A proline at the start of a helix is the landmark of this site on a bacterial nucleotidyltransferase domain-containing protein. The starting nanobody surrounds it with residues from CDR1 and CDR2, while CDR3 reaches across neighbouring hydrophobic side chains flanked by arginines.

Target: MTGVVVKSVDEAAVHRAMDAYAARLLAAHPAVEEIVVFGSFAEGNWAPGSDLDVFVVLSHSPKPVRDRIPDLLPGAFPVGVDLFPFTREEVSARIPSPLLDAVARSRWRYSRGSRSDGRRADRPPPSLLR

Starting nanobody: QVQLVESGGGLVQTGDSLRLSCAASGRISSRSILGWFRQAPGKERELVAAIHWSKGWTYYADFAKGRFTISRDNAKNMLYLRMSSLKPEDTAVYYCAADTDFYGPFSEGGYDYWGQGTQVTVSS

Computed backbone of the complex, before any changes:
């Protein structure tokens, strides 16, 4: 049995792409309040073919959730992106779910106006610096 | 378009284990969440556990943590609930349910498809 798989993109490239993507989202969409990368990439147990799971907290939206996705997706990106764009009200009203639990566990976050001095407030840099 | 059929319920004694199965027919989207709910007589239906169909993320109600395990087999379109250390208060009809339009409204349940239910009775 072999678990070694040659990857077409490295984790550092994914992190850099996500940082740039988060910055573009925050700059282009005033309703975006917080962005959370969750799931296998955030937990370090991703496999070849895994998508980057990205939860976007919006202050409001006039669209149903499904219709929000095209405007928020990145262009070129090193891996597939699964996007979950919900308003804060929708998140607060949702019954407990496995998706929201995964989001709650993640330390990989971007927020408007809470940028710390080159680091996330309570999190060390991603392990990709090793 | 999705049909859900539970099986595995029955009468057991306090402390016993029981495994419920749910056979799904039809196409289950990779974004679906499948779950087990239960309803005791005179009580509101409550979520027991749920799993994201493709990602395998799980959620457990507090009363289920440490005693119940949800799992799925995507290839066979099966959802399972293994219940151990059963108590009389676990007596209920157990329902398999699917939220196949995950991006839909966040109503109570939010689940579009429901099975018929299977009775679990735990005697003291």
């Amino acid at each position: 049995m072999t678990g070694v798989v040659v990857k077409s993109v490295d984790e550092a490239a994914v992190h850099r792409a996500m940082d740039a993507y988060a910055a573009r989202l925050l700059a282009a969409h005033p309703a975006v309040e917080e962005i959370v990368v969750f799931g296998s990439f955030a937990e370090g147990n991703w496999a070849p073919g895994s998508d980057l799971d990205v939860f976007v907290v919006l202050s409001h939206s006039p669209k149903p959730v499904r219709d929000r996705i095209p405007d928020l997706l990145p262009g070129a990106f090193p891996v597939g992106v699964d996007l979950f764009p919900f308003t804060r009200e929708e998140v607060s009203a949702r019954i407990p779910s496995p998706l929201l639990d995964a989001v709650a566990r993640s330390r990989w976050r971007y927020s408007r106006g809470s940028r710390s001095d080159g680091r996330r407030a309570d999190r060390p840099p991603p392990s990709l610096l090793r | 378009q999705v049909q859900l059929v539970e099986s595995g319920g029955g009468l057991v004694q306090t402390g016993d284990s029981l495994r419920l199965s749910c056979a799904a027919s039809g196409r289950i989207s990779s974004r679906s969440i499948l779950g087990w709910f239960r309803q005791a007589p005179g009580k509101e239906r409550e979520l027991v556990a749920a799993i994201h169909w493709s990602k395998g993320w799980t959620y457990y109600a507090d009363f289920a943590k440490g005693r119940f395990t949800i799992s799925r087999d995507n290839a066979k379109n099966m959802l399972y609930l293994r219940m151990s250390s059963l108590k009389p208060e676990d007596t209920a009809v157990y329902y398999c349910a699917a939220d196949t339009d995950f991006y839909g409204p966040f109503s109570e349940g939010g689940y579009d498809y429901w099975g018929q239910g299977t009775q679990v009775t735990v005697s003291s």

Numbering runs sequentially along each chain, not by an antibody scheme, and every mutation is in the nanobody. All structures and binding effects here are computed estimates that await experimental confirmation. Each mutant is made from, and compared with, the best design so far, called the reference.

S107K replaces a CDR3 serine that has no persistent contact with the target. With it, binding rises, per the model, and the mutant becomes the reference. The lysine finds no lasting partner either, so the contacts do not explain the gain.

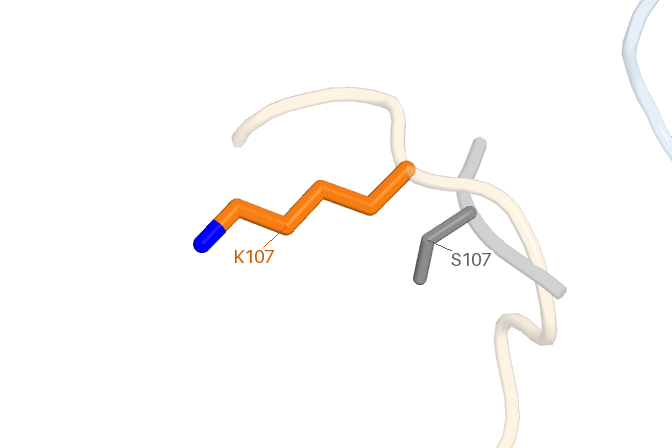
S107K, with no target residue near enough to draw; in the close-ups the old side chain is gray, the new one orange and target residues blue. Throughout, dashed lines are the polar contacts of just the one model drawn; the text follows the consensus of the predictions, so the two can differ.

I33F puts an aromatic ring in place of a CDR1 isoleucine that rests against the landmark proline, the target's Pro98. The prediction is a much worse binder, and Ile33 stays. The mutant cannot be placed on the target with confidence. A likely reason is that the space beside the rigid proline fits a compact aliphatic side chain but not a larger ring.

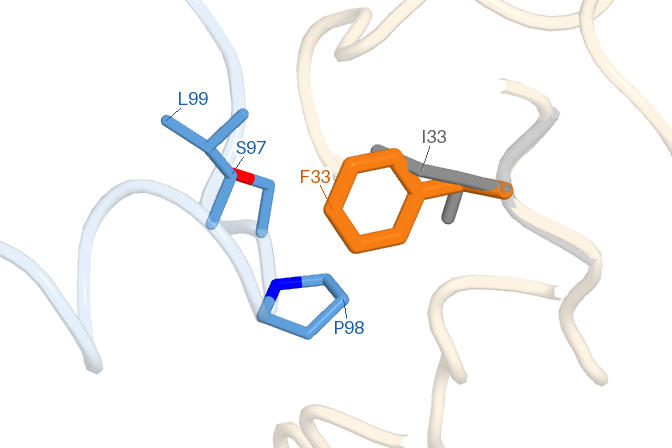
I33F overlaid on the reference pose, with the target's Ser97, Pro98 and Leu99.

Y59F removes the hydroxyl from a CDR2 tyrosine lying along the target's Pro96, Ser97, Pro98 and Asp101. When it is introduced, predicted binding declines, so Tyr59 is kept. No reliable pose emerges. The hydroxyl may suit this partly polar surface, although the tyrosine shows no specific hydrogen bond that would confirm this.

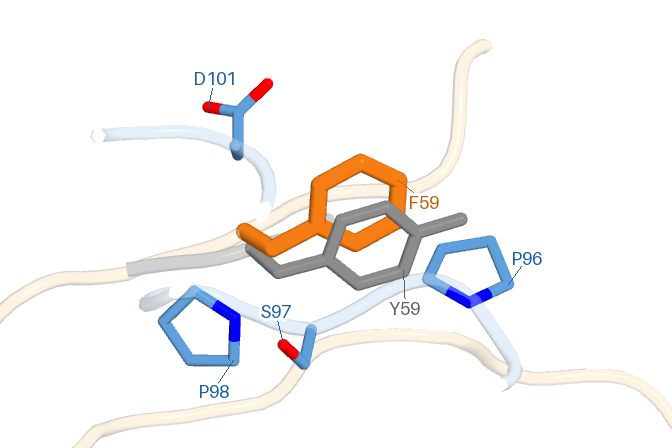
Y59F beside the target's Pro96, Ser97, Pro98 and Asp101.

F106N exchanges a CDR3 phenylalanine, which leans on the target's Glu90, Ala93 and Arg94, for a small amide. The nanobody bearing it is predicted to engage the target far more tightly, and it becomes the reference. Asn106 hydrogen-bonds to the backbone of Ala93 and stays against Arg94. Elsewhere, the nanobody's Phe37, Phe102 and Tyr103 pick up the target's Ile95, Leu100 and Phe86, respectively, while its Lys55 loses a salt bridge to Asp82. An amide probably suits this charged edge better than a large hydrophobe, and may let the rest of the loop settle.

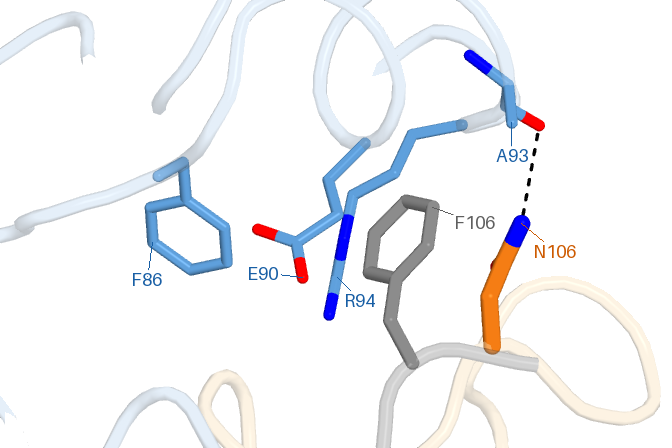
F106N with the target's Phe86, Glu90, Ala93 and Arg94.

H52F changes a CDR2 histidine that only grazes the target's Pro98. Modelled binding rises, and the mutation is carried forward. Phe52 packs against both Pro98 and Leu99, plausibly because a nonpolar ring fills this hydrophobic spot better than imidazole does. The nanobody's Lys55 regains its bridge to Asp82, its Tyr59 meets the target's Asp101 and its Asn106 hydrogen-bonds to Arg94, though its Phe102 slips off Phe84.

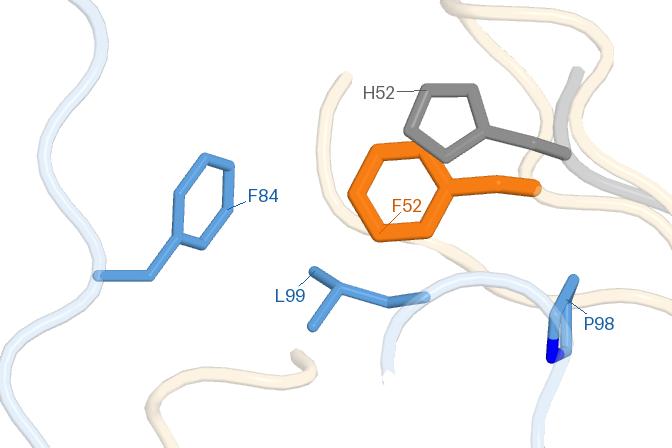
H52F with the target's Phe84, Pro98 and Leu99.

G110W places the largest side chain on a CDR3 glycine that just brushes the target's Ile95. The result is a much worse binder in the model, and the glycine remains. The tryptophan makes no sustained target contact. The nanobody's Phe52 and Phe102 reach the target's Phe84, but its Asn106 loses the hydrogen bond to Arg94. The loop may need glycine's small size or backbone freedom here.

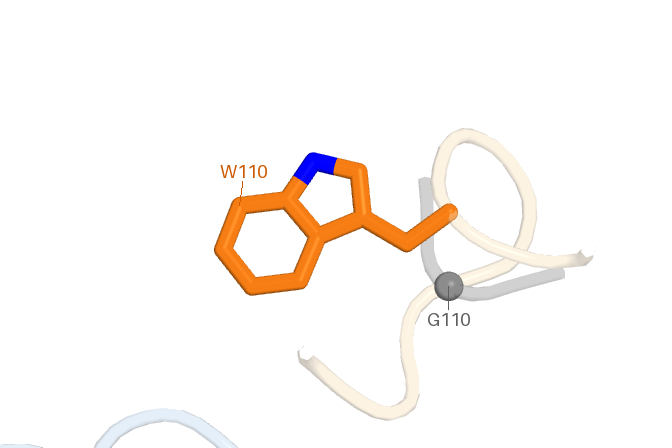
G110W, with the reference nanobody overlaid on the mutant's pose and no target residue near enough to draw.

R31Q neutralises a CDR1 arginine that pairs with the target's Asp82 in the starting design but has no stable partner in the current reference. With this mutation, predicted binding holds steady, and the reference is unchanged. Gln31 merely skims the target's Arg66. The charge at this position appears to contribute little in this background.

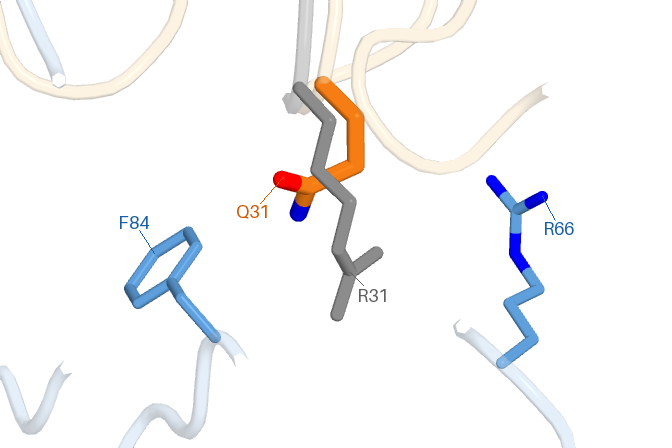
R31Q near the target's Arg66 and Phe84.

A50F enlarges a CDR2 alanine whose methyl group sits against the target's Pro98. This mutant is expected to bind far less tightly than the reference and is dropped. The model finds no dependable binding mode. Where a methyl already reaches the proline, a phenyl ring probably holds the two surfaces apart.

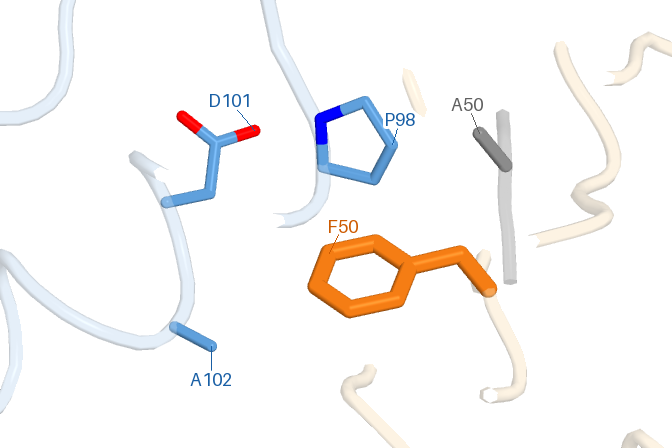
A50F with the target's Pro98, Asp101 and Ala102.

D99S removes a negative charge from CDR3, at an aspartate that begins in a salt bridge with the target's Arg94 and now touches it only lightly. Binding drops sharply, per the model, so the nanobody keeps Asp99. The serine has no regular target contact. The nanobody's Gly104 backbone and Asn106 both lose hydrogen bonds to Arg94, and its Leu47 comes away from Pro96. These wider losses suggest that the aspartate organises the loop around the arginine, a larger role than its direct contact implies.

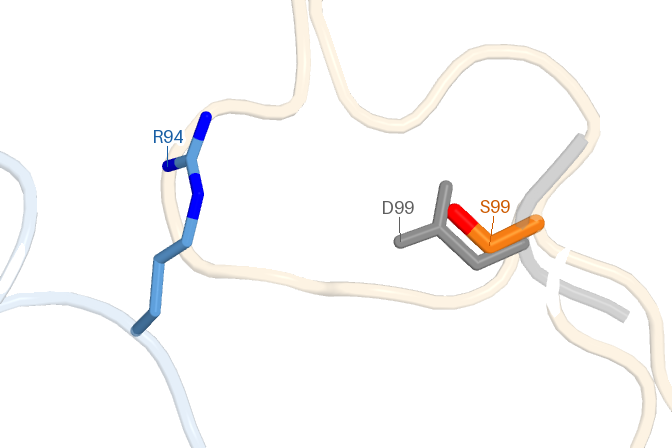
D99S near the target's Arg94.

A50L substitutes a branched aliphatic side chain for the alanine that meets the target's Pro98. The model indicates a much worse binder, and Ala50 is retained. As with phenylalanine, the pose is uncertain. Since both aromatic and aliphatic replacements fare badly, size is the likely limit.

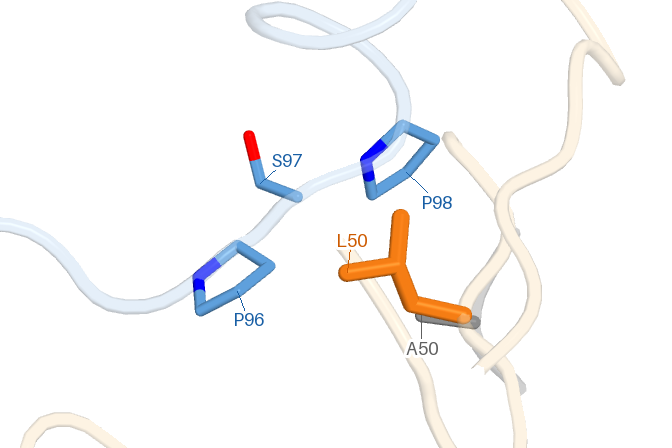
A50L overlaid on the reference pose, with the target's Pro96, Ser97 and Pro98.

W57R replaces a CDR2 tryptophan that spans the target's Phe38, Gly39, Asp53, Pro98 and Leu99. When it enters the reference, predicted binding declines steeply, and the mutation is discarded. No convincing complex is obtained. Arginine could in principle pair with Asp53, but a flexible, charged chain is presumably a poor substitute for a broad indole on this mostly nonpolar surface.

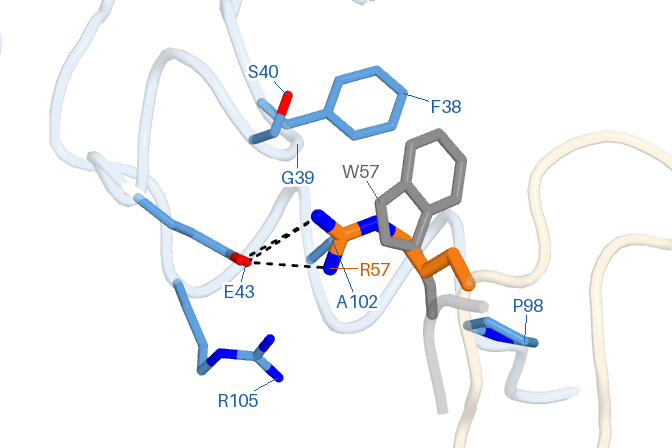
W57R among target residues including Phe38, Gly39, Glu43, Pro98 and Arg105.

Y103P alters a CDR3 tyrosine that nestles among the target's Val65, Arg66, Ile69, Phe84 and Phe86 and hydrogen-bonds to the backbone of Leu83. The mutant is predicted to engage the target less tightly, so the tyrosine stays. Pro103 makes only a glancing contact with Phe86. The nanobody's Arg31 now reaches Leu83 and Phe84, and its Phe52 also meets Phe84, but its Phe102 backbone and Asn106 let go of Arg94. Proline likely leaves the hydrophobic patch uncovered and may also bend the loop.

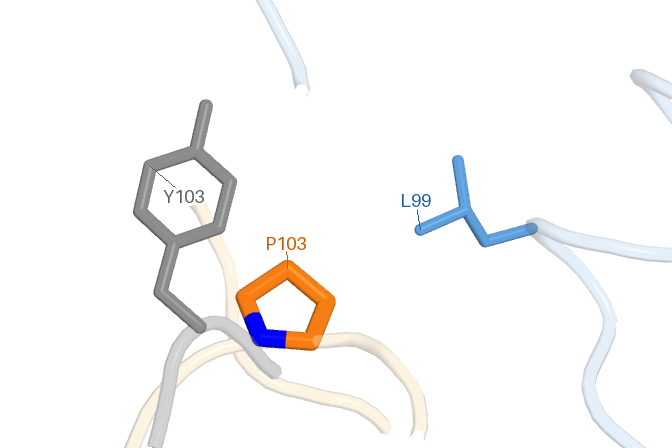
Y103P near the target's Leu99, with the reference nanobody overlaid on the mutant's pose.

F102I trims a CDR3 phenylalanine that lies against the target's Phe86, Arg94 and Leu99 and forms a backbone hydrogen bond to Arg94. Computed binding rises, making this mutant the reference. Ile102 keeps the backbone bond and packs on the target's Phe84 instead, as the nanobody's Phe52 now does too. The nanobody's Gly104 and Asn106 give up contacts with Arg94. The smaller hydrophobe may allow CDR2 and CDR3 to close together over Phe84.

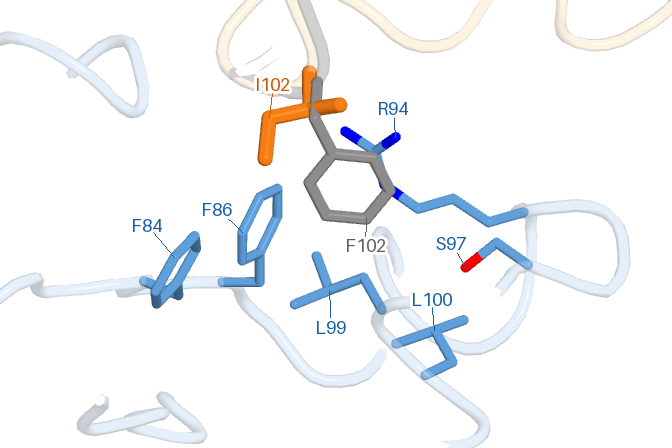
F102I with target residues including Phe84, Phe86, Arg94 and Leu99.

I33W brings an indole to the CDR1 position where isoleucine touches the target's Pro98. It gives a much worse binder by prediction and is set aside. The model cannot settle on a pose, echoing phenylalanine at this position and supporting the inference that large rings do not fit.

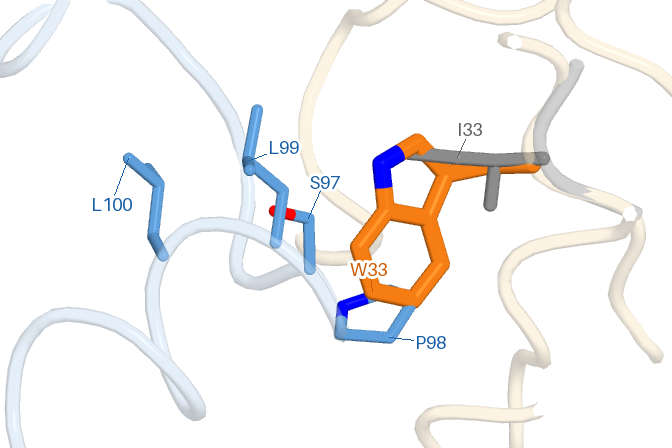
I33W overlaid on the reference pose, with the target's Ser97, Pro98, Leu99 and Leu100.

T58V swaps a hydroxyl for a methyl on a CDR2 threonine at the fringe of the target's Pro98 and Asp101. With it in place, modelled binding holds steady, and the reference keeps Thr58. Valine has the same faint contacts and also brushes the target's Arg105. The similar shape seems to be enough, with no need for the hydroxyl.

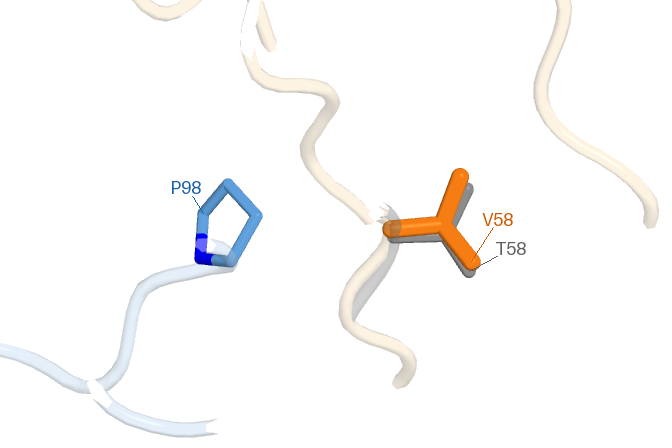
T58V beside the target's Pro98.

Y103F deletes the hydroxyl of the CDR3 tyrosine that covers the target's Val65, Arg66, Ile69, Phe84 and Phe86 and bonds to the Leu83 backbone. This nanobody is expected to bind about as tightly as the reference, which stands. Phe103 retains the hydrophobic packing but loses the hydrogen bond and the Arg66 contact. The nanobody's Arg31 also loses its salt bridge to Asp82, which is present in this reference. Taken with the proline mutant, this suggests that the ring matters more than the hydroxyl.

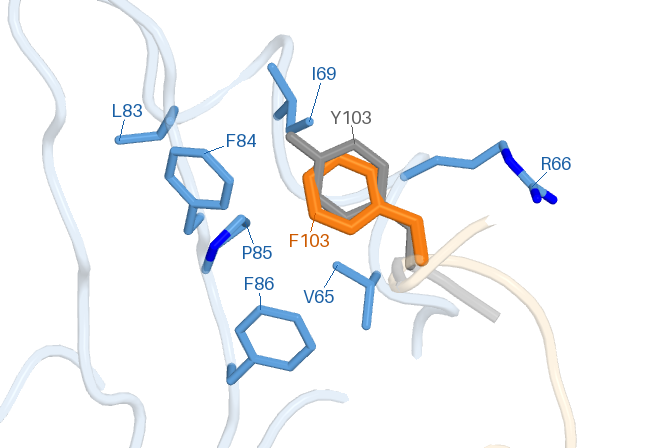
Y103F with target residues including Val65, Ile69, Leu83, Phe84 and Phe86.

N106Q lengthens the CDR3 asparagine, which by now has no consistent target contact. Binding holds steady, per the model, and Asn106 remains. Gln106 reaches the target's Arg94 without an evident benefit. Either amide seems acceptable, so the earlier gain here may owe more to removing phenylalanine than to any particular hydrogen bond.

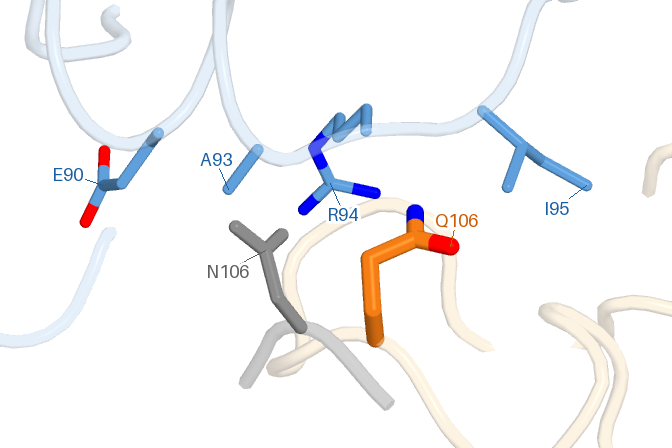
N106Q with the target's Glu90, Ala93, Arg94 and Ile95.

T58W adds bulk at the CDR2 threonine that lightly touches the target's Pro98 and Asp101. The computed outcome is a much worse binder, and the reference is unchanged. Like valine, tryptophan only skims those residues and the target's Arg105, but here the nanobody's Phe52 loses its packing on Pro98. Because valine is tolerated, the likely trouble is bulk that disturbs CDR2.

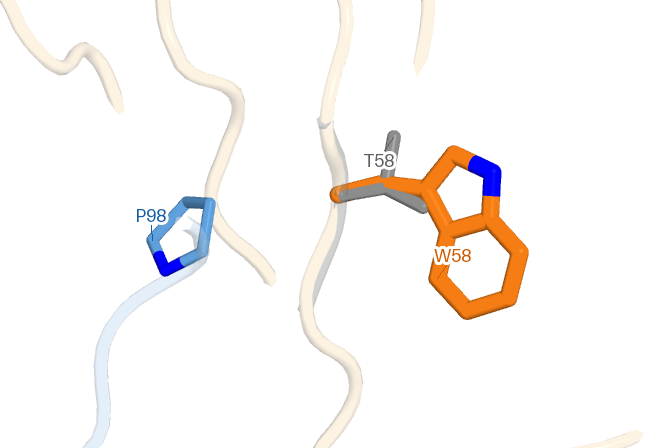
T58W beside the target's Pro98.

The best design overall is H52F/F102I/F106N/S107K. It is predicted to bind far better than the starting nanobody, with a confidently modelled interface.

Final nanobody: QVQLVESGGGLVQTGDSLRLSCAASGRISSRSILGWFRQAPGKERELVAAIFWSKGWTYYADFAKGRFTISRDNAKNMLYLRMSSLKPEDTAVYYCAADTDIYGPNKEGGYDYWGQGTQVTVSS

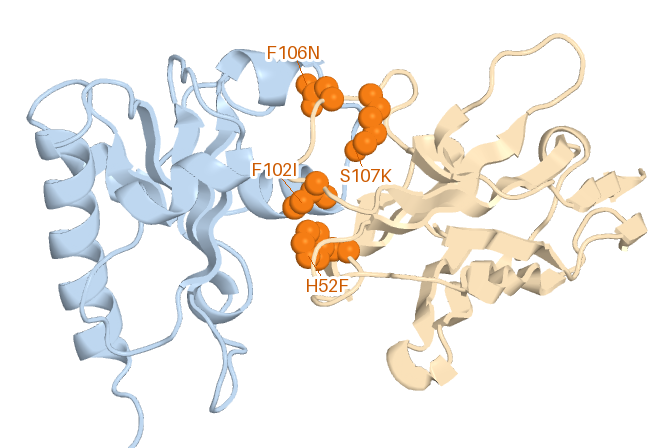
The final complex, with the target in pale blue, the nanobody in pale orange and the side chains that differ from the start as orange spheres.

For this target, the predictions favor a close, largely hydrophobic fit around its Pro98 and Leu99. On the nanobody, that means alanine at 50, isoleucine at 33, phenylalanine at 52, tryptophan at 57 and tyrosine, hydroxyl included, at 59. In CDR3 they favor a compact hydrophobe at 102 against the target's Phe84, and tyrosine or phenylalanine at 103 over its Val65, Ile69, Phe84 and Phe86. Near the target's Arg94, they favor aspartate at nanobody position 99 and an amide at 106. Lysine at 107 helps in the model for no visible reason.

In the final model, the nanobody's framework Phe37 and Leu47 and its CDR3 Tyr111 cover the target's Ile95 and Pro96. Its Lys55 pairs with the target's Asp53 and Asp82, and its Asp101 with Arg66. None of these nanobody residues is tested by mutation, while Arg31, another partner of Asp82, appears replaceable.

The predictions argue against added bulk at nanobody positions 33, 50, 58 and 110, against arginine at 57 or proline at 103, and against removing the charge at 99. Positions with only a faint contact deserve care, since tryptophan at 58 or 110 gains no real packing of its own and is predicted to cost a great deal of binding.